# Mutating a minibinder against macrocin-O-methyltransferase

The target was macrocin-O-methyltransferase from the Patescibacteria group.

Target sequence: MNKAKKIIHRIGVSENPILQIVTRLLSWPVKFGQFQLLKINKDKEAVDLVQRIQRDGNSLMWPAEMIQLYFSVFATKKLPGDLAEVGVYAGRSARLIREVSPNKALHLFDTFEGLPKPTSMDNSTWHEHMLAIDLASVKKYLANYQNINFYLGTFPETAKPIEDRTFSFVHFDVDLHQSTLECLKFFYPRMVKRGIMISHDYSNLAGVKKAFDEFFKDKDESVIELSTSQCIVIKS

Starting binder: SGSPGANIAITRKFFPRAFEILMQIVDYVVDNIDDLDDPDVKKEIAKLIREFREGVRDHLEDYQLPTEDEVQAILN

This is the structural model for those sequences.
Amino acid sequence: MNKAKKIIHRIGVSENPILQIVTRLLSWPVKFGQFQLLKINKDKEAVDLVQRIQRDGNSLMWPAEMIQLYFSVFATKKLPGDLAEVGVYAGRSARLIREVSPNKALHLFDTFEGLPKPTSMDNSTWHEHMLAIDLASVKKYLANYQNINFYLGTFPETAKPIEDRTFSFVHFDVDLHQSTLECLKFFYPRMVKRGIMISHDYSNLAGVKKAFDEFFKDKDESVIELSTSQCIVIKS
Amino acid sequence: SGSPGANIAITRKFFPRAFEILMQIVDYVVDNIDDLDDPDVKKEIAKLIREFREGVRDHLEDYQLPTEDEVQAILN
Repeated sequence: MNKAKKIIHRIGVSENPILQIVTRLLSWPVKFGQFQLLKINKDKEAVDLVQRIQRDGNSLMWPAEMIQLYFSVFATKKLPGDLAEVGVYAGRSARLIREVSPNKALHLFDTFEGLPKPTSMDNSTWHEHMLAIDLASVKKYLANYQNINFYLGTFPETAKPIEDRTFSFVHFDVDLHQSTLECLKFFYPRMVKRGIMISHDYSNLAGVKKAFDEFFKDKDESVIELSTSQCIVIKS
Repeated sequence: SGSPGANIAITRKFFPRAFEILMQIVDYVVDNIDDLDDPDVKKEIAKLIREFREGVRDHLEDYQLPTEDEVQAILN
């Protein structure tokens, strides 16, 4: 295993500040190169927004993935129904969604205490409480945007206040099989026609892939695997 | 857009010296992975990161690069 792979395997769970800095350094050549490629043929407004958000750090999405999120929410702007994201972390993707679709209610769901307990359907590297982020920091980051609603706790228990709403766009960034399946069970029946469900890490995390493939096995909609880690489903 | 290898190749063409320094940081950290608390190890890592930052200085604000404050904090 080359030296870069050895560091990545060691720092995947490390809290050592030096290793965290090295991880950021290792991601930089990939991010810079992605932006040069995106600038060739993607809308300048989209690339500029993603770049501004990426400068704030604490994003778990590559620039190419954020660009895909941009165009997915953009495609739903004319549809009725609210916006939602499950798995908010530092709020970078939430900012993207808000800026692309400024006029709809946005509902943000996170425990803000890290991941729930994984099951045998999930990758062995996941542990309960990984990826924790402080709610106050996310609220501060998003403070200048309007019509954003925060729901603290375990999805779908926290979704009761919006169970009568419909949705034009939802983003799942929840990493785990059971969490993904609960998102699908809640949002699928509440999606408007032509509404878009997009998930992060579909091709990277077996639990996410299994949840989507199982849920849609007997449904008319196709799971569309994208060239990034993501998938989309368009409600019939 | 593009594979990780293609993205890295593009960046290496823009910053060949900074890419060399990045590989030196990786090599040094791997070689000293069990001694990251050693003051001499911290000093060398901070030095190399500062050299990397100088190599990409026109793009320091672009993406999650460690700030000078973060580099100084390695030494504390």

All structures and binding outcomes described here were predicted by computation, not measured.

## 1. V29L/E70F

The binder mutations V29L/E70F gave a far poorer predicted binder than the starting design, which was retained. V29 had touched target I7, and E70 had formed a salt bridge with target R24. The variant could not be placed reliably on the target. Losing the charge pair may have contributed, but the mutations were not tested separately.

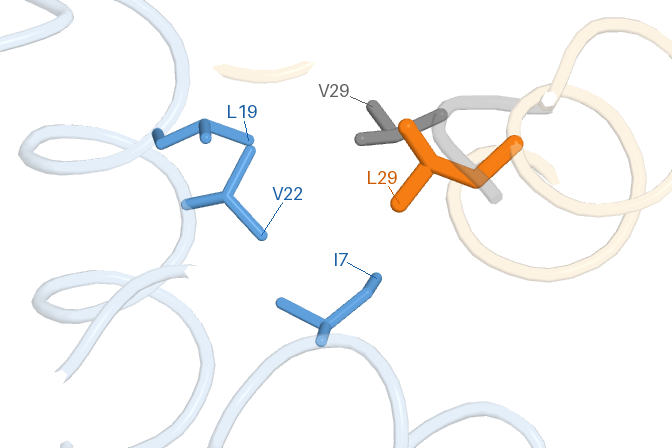
V29L overlaid on the earlier pose near target I7, L19 and V22, with the old side chain gray, the new one orange and target residues blue. Here and below, any dashes link polar atoms that lie close in one sampled model; only those that persist from model to model count as bonds in the text.

## 2. I10L/I45F

With I10L/I45F, predicted binding was essentially unchanged, and the starting design stayed. Binder L10 kept target Q36 and L37 but lost G33, while F45 met target I18 as isoleucine had. Both sites appeared to tolerate a differently shaped hydrophobic side chain.

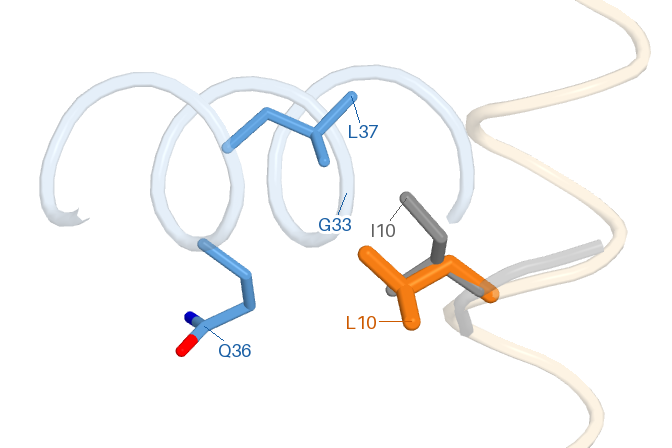
I10L beside target G33, Q36 and L37.

## 3. V30A/I45E/E61D

V30A/I45E/E61D was a much poorer predicted binder and was dropped. Binder V30 had rested against target K3 and I7, I45 had met target I18, and E61 had grazed target R55. Placing a carboxylate beside nonpolar I18 was plausibly costly, because burying a charge strips away its water, but no dependable pose emerged to support this.

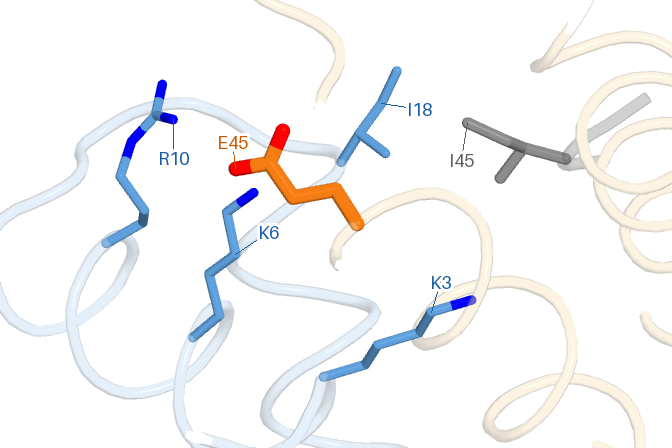
I45E overlaid on the earlier pose, with target K3, K6, R10 and I18.

## 4. P4I/I74L

P4I/I74L produced a better predicted binder, which became the best design so far. In binder helix 1, P4 had made no lasting contact, whereas I4 reached target V30. In helix 4, L74 kept target I18 and I21 and added P17. The wider hydrophobic coverage apparently outweighed a lost salt bridge between binder D31 and target K3.

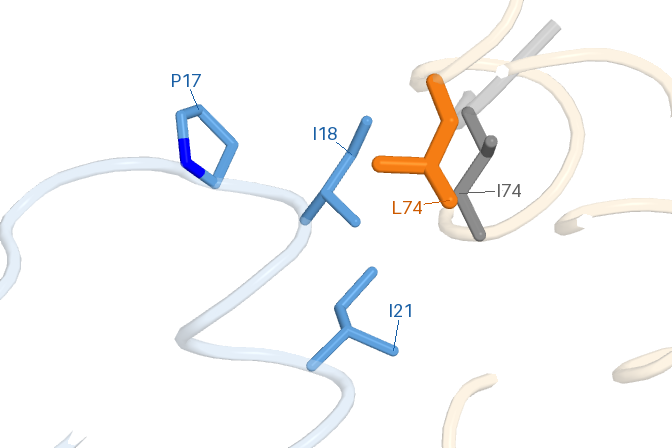
I74L beside target P17, I18 and I21.

## 5. I4A/M23E/Y63F

Compared with that design, I4A/M23E/Y63F was a poorer predicted binder and was not kept. Binder A4 no longer reached target V30, and position 23 made no stable contact before or after. F63 retained the tyrosine's neighbors, target W28, K31, F32 and F35. Shortening residue 4 was thus the most visible explanation, though an unproven one.

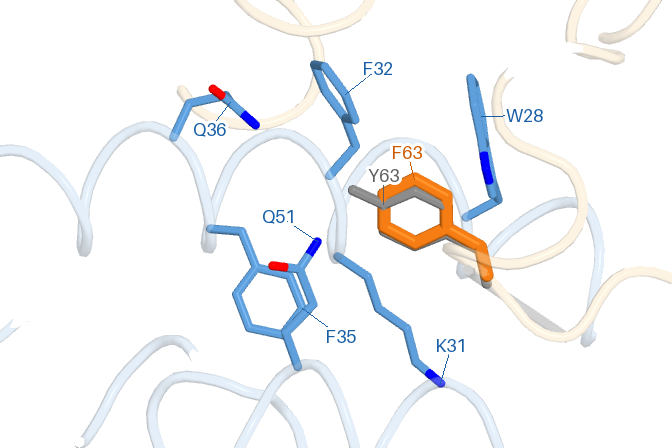
Y63F among target W28, K31, F32 and F35.

## 6. I8D/I10F/I49M

A far poorer predicted binder resulted from I8D/I10F/I49M, and it was discarded. Binder residue 8 left target V30 for M1, F10 traded target G33 and L37 for F32, and M49 added target I21 and V22. Binder T11 also lost its hydrogen bond to the target G33 backbone. Added charge and bulk may have unsettled helix 1 on this largely nonpolar surface.

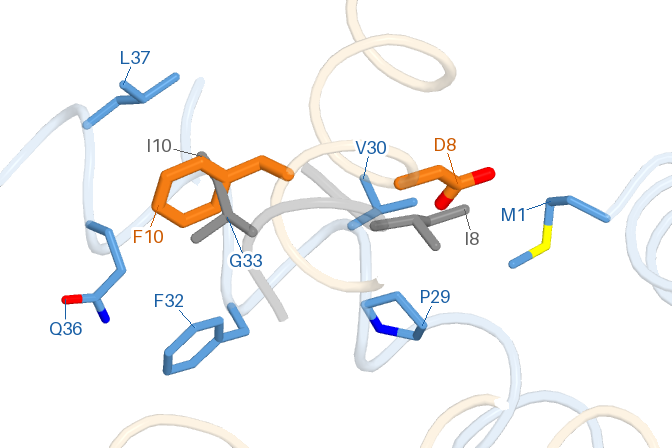
I10F and I8D with target M1, V30, F32, G33, Q36 and L37.

## 7. F15I/E61F/Y63F

F15I/E61F/Y63F made the design a much poorer predicted binder and was set aside. Binder I15 lost target W28, F61 made a backbone hydrogen bond to target R55, and F63 now lay against target R24, L25 and W28. The whole pose shifted, separating binder N7 from target V30, G33 and Q34. Y63F had kept its contacts in variant 5, so it probably did not drive the shift alone.

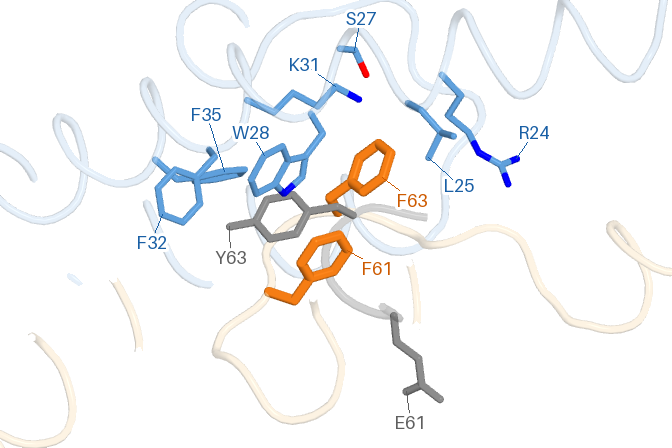
Y63F and E61F with target R24, L25, W28, K31, F32 and F35.

## 8. I49L/E70V

The I49L/E70V variant was dropped as a far poorer predicted binder. Both new side chains touched target I21, but valine could not replace the salt bridge to target R24. Binder helix 1 also lost contacts with target V30 and G33. Extra nonpolar contact seemed a poor exchange for the charge pair.

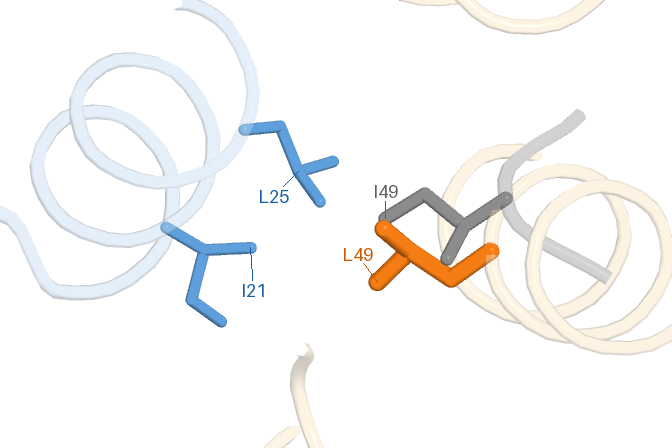
I49L beside target I21 and L25.

## 9. F14K/I49L/L74I

F14K/I49L/L74I was neither a clearly better nor a clearly poorer predicted binder, so the best design so far stood. Binder K14 kept target F32, perhaps through its long aliphatic stem, but lost Q36. L49 moved from target L25 to I21, and I74 gave up target P17. The tolerance of I49L here suggested that E70V had been the larger problem in variant 8.

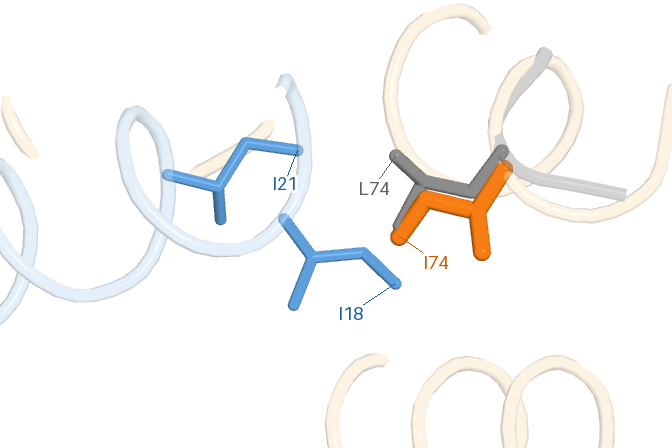
L74I beside target I18 and I21, with the old binder overlaid on the new pose.

## 10. F15L/E61K

F15L/E61K yielded a poorer predicted binder and was not adopted. Binder L15 still touched target W28 and F32, and K61 gained a backbone hydrogen bond to target R55, so the contacts did not explain the decline. Leucine may have fitted two aromatic neighbors less well than phenylalanine.

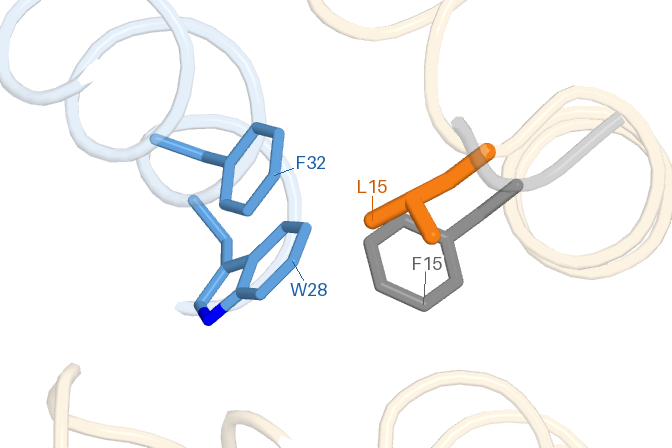
F15L beside target W28 and F32.

## 11. N7A/Q64N

With N7A/Q64N the design became a better predicted binder, and both mutations were carried forward. Binder A7 kept target V30, G33 and Q34; alanine favors helices and may have suited the close approach to a glycine. Loop residue N64 hydrogen-bonded to target R24 and kept G57 while releasing R55 and D56. Binder D62 also gained a backbone hydrogen bond to target W28. Neither mutation could be credited alone.

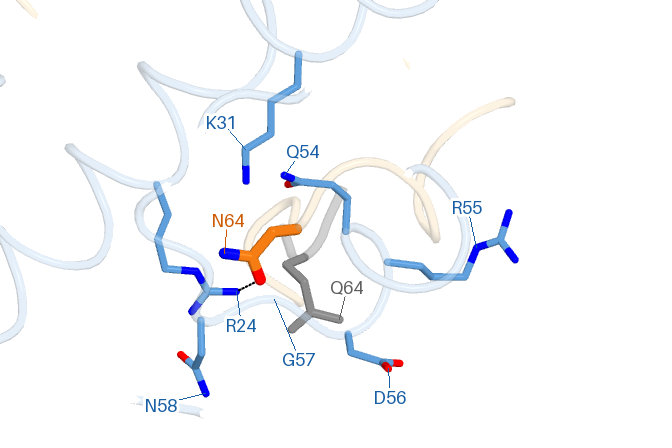
Q64N with target R24, R55, D56 and G57.

## 12. E70R/L74W

Introducing E70R/L74W gave a poorer predicted binder than the new best design so far, which remained in place. Binder R70 put a positive charge near target R24, presumably turning attraction into repulsion. The bulky W74 touched target P17 and I18 but lost I21.

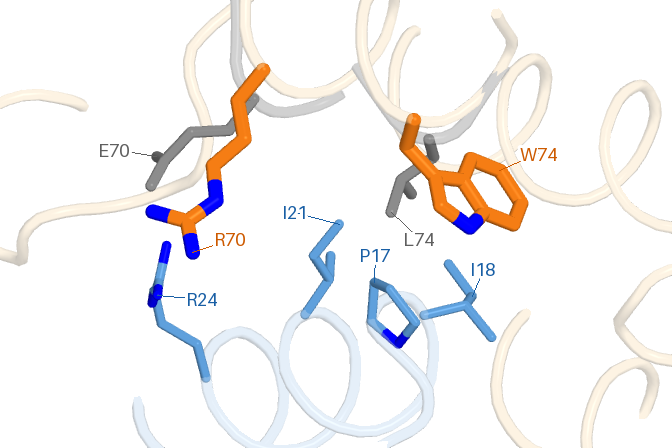
L74W and E70R with target P17, I18, I21 and R24.

## 13. F52D/L65F

F52D/L65F was a poorer predicted binder and went no further. In binder helix 3, F52 had covered target L25 and W28, whereas D52 only brushed L25. F65 kept target W28 and added L25, but this apparently could not offset replacing a ring with a short, charged group on a hydrophobic patch.

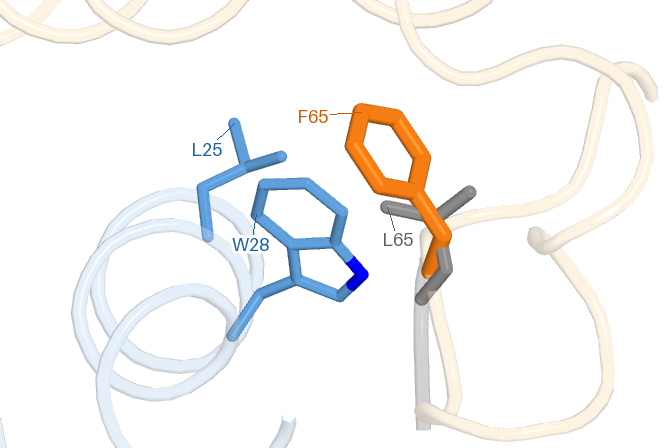
L65F beside target L25 and W28.

## 14. T11V/F15Y/V71L

From T11V/F15Y/V71L came a poorer predicted binder, also discarded. Binder T11 had hydrogen-bonded to the target backbone at P29 and G33. Valine, similar in size but lacking a hydroxyl, lost both bonds and the contact with target F32, a likely cost. Y15 kept target W28 and F32, while residue 71 lost only a marginal contact with target I21.

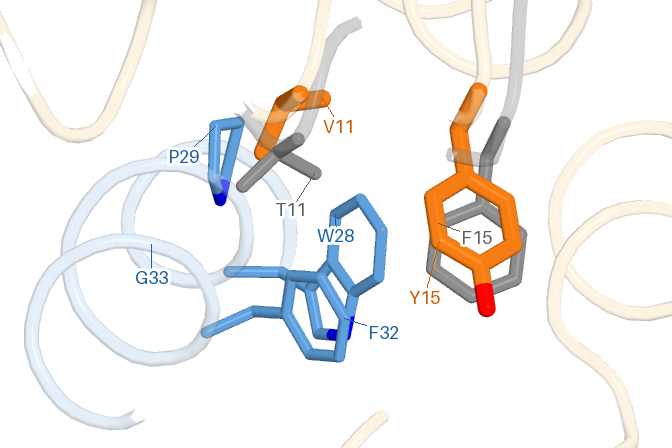
T11V and F15Y with target W28, P29, F32 and G33.

## 15. A6L/V30A/I45T

A6L/V30A/I45T was a better predicted binder and became the best design so far. Binder L6 settled against target L37, which alanine had scarcely reached. V30 had by now lost steady contact, whereas A30 met target K3 and I7 and made a backbone hydrogen bond to K6, perhaps because helix 2 could approach more closely. T45 kept target I18. The outcome suggested that V30A alone had not caused the drop in variant 3.

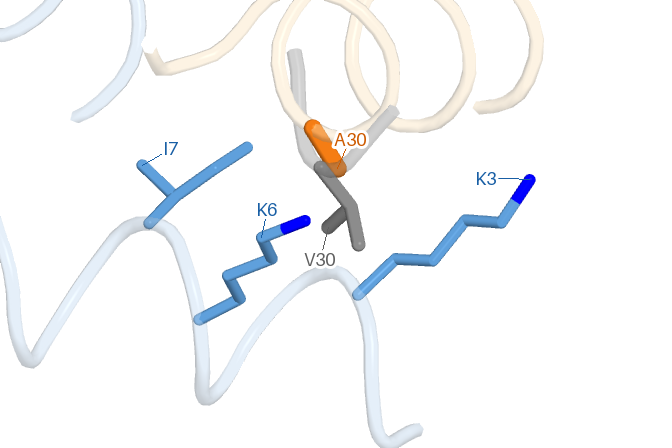
V30A beside target K3, K6 and I7.

## 16. I4Y/A7V/A18V

I4Y/A7V/A18V led to a poorer predicted binder and was not retained. Each larger side chain gained contact: Y4 hydrogen-bonded to target W62, V7 reached target L37, and V18 pressed against target W28. However, binder L6, I8 and I10 lost target L37, P29 and G33, respectively. The added bulk may have disturbed the existing fit of helix 1.

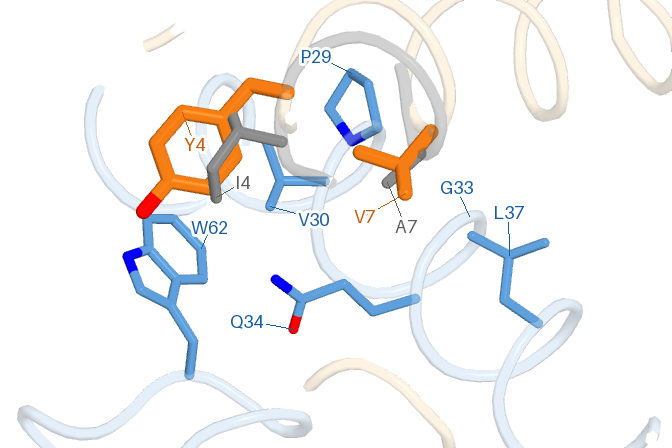
A7V and I4Y with target V30, G33, Q34, L37 and W62.

## 17. L22Q/D31S/L65W

The L22Q/D31S/L65W variant was rejected as a far poorer predicted binder. Binder L22 had lain against target L25 and P29, D31 had paired with target K3, and L65 had touched target W28. Without a trustworthy pose, lost hydrophobic packing, lost charge pairing and crowding all remained possible causes.

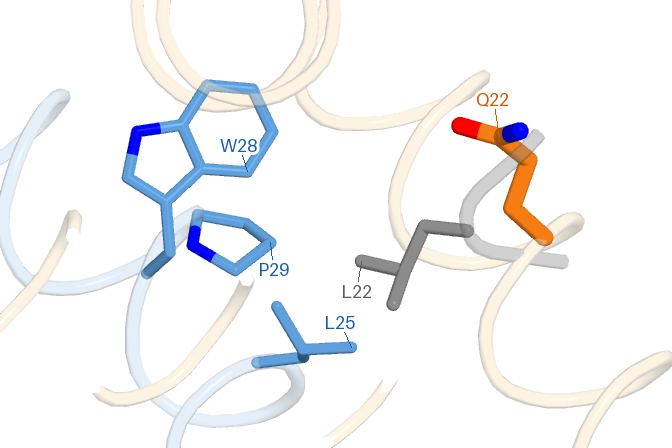
L22Q overlaid on the earlier pose, with target L25, W28 and P29.

## 18. D62S/L65F

D62S/L65F gave a much poorer predicted binder and was not kept. Binder S62 lost the salt bridge to target R55, while F65 again touched target L25 and W28. Helix 1 contacts also changed, with binder I4 leaving target V30 for A4, I8 and L26. Both variants containing L65F had lost ground, so the ring may have shared responsibility with the missing charge.

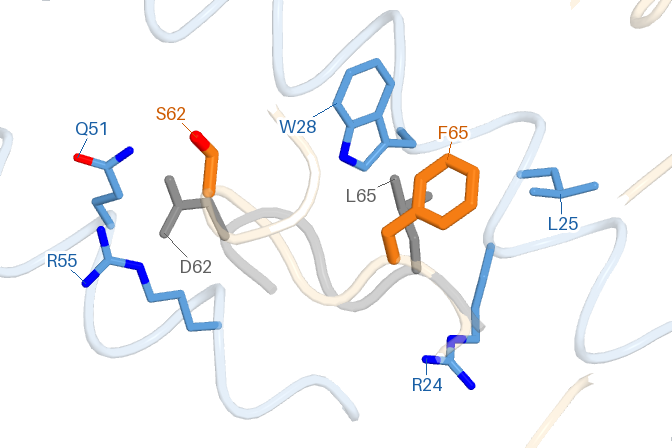
L65F and D62S with target L25, W28, Q51 and R55.

## The final design and what the predictions favored

The best design overall was variant 15, a far better predicted binder than the start, carrying P4I/A6L/N7A/V30A/I45T/Q64N/I74L.

Final binder: SGSIGLAIAITRKFFPRAFEILMQIVDYVADNIDDLDDPDVKKETAKLIREFREGVRDHLEDYNLPTEDEVQALLN

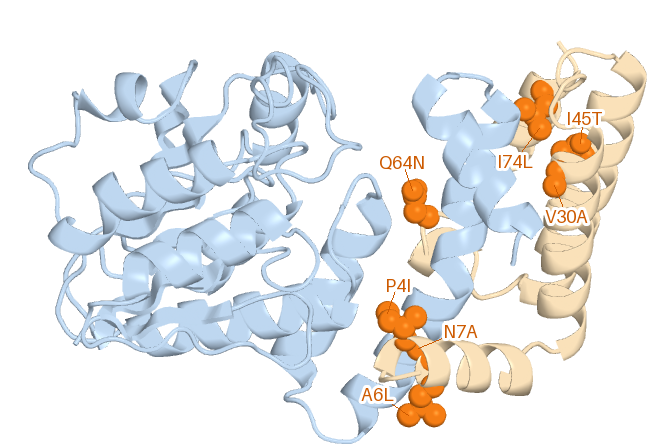
The final complex, with the target pale blue, the binder pale orange and side chains that differ from the start shown as orange spheres.

Because mutations always came in groups, preferences at single positions remained inferences. The predictions favored hydrophobic coverage of the target from P17 to L37. Binder aromatics F15, F52 and Y63 surrounded target W28, supported by leucines at 22 and 65, while L74 covered target P17, I18 and I21. Binder helix 1 did best with aliphatic side chains at 4, 6, 8 and 10, a small alanine at 7, and threonine at 11 to hydrogen-bond to the target backbone. Alanine at 30, an uncharged residue at 45 and asparagine at 64 also suited the modelled interface.

Around this core, the predictions favored acidic binder residues facing basic target ones: above all E70 with R24, and possibly D62 with R55. They argued against giving up those pairs, placing acids at binder positions 8, 45 or 52, removing the ring at 15 or the hydroxyl at 11, and adding bulk that gained new contacts at the expense of established ones.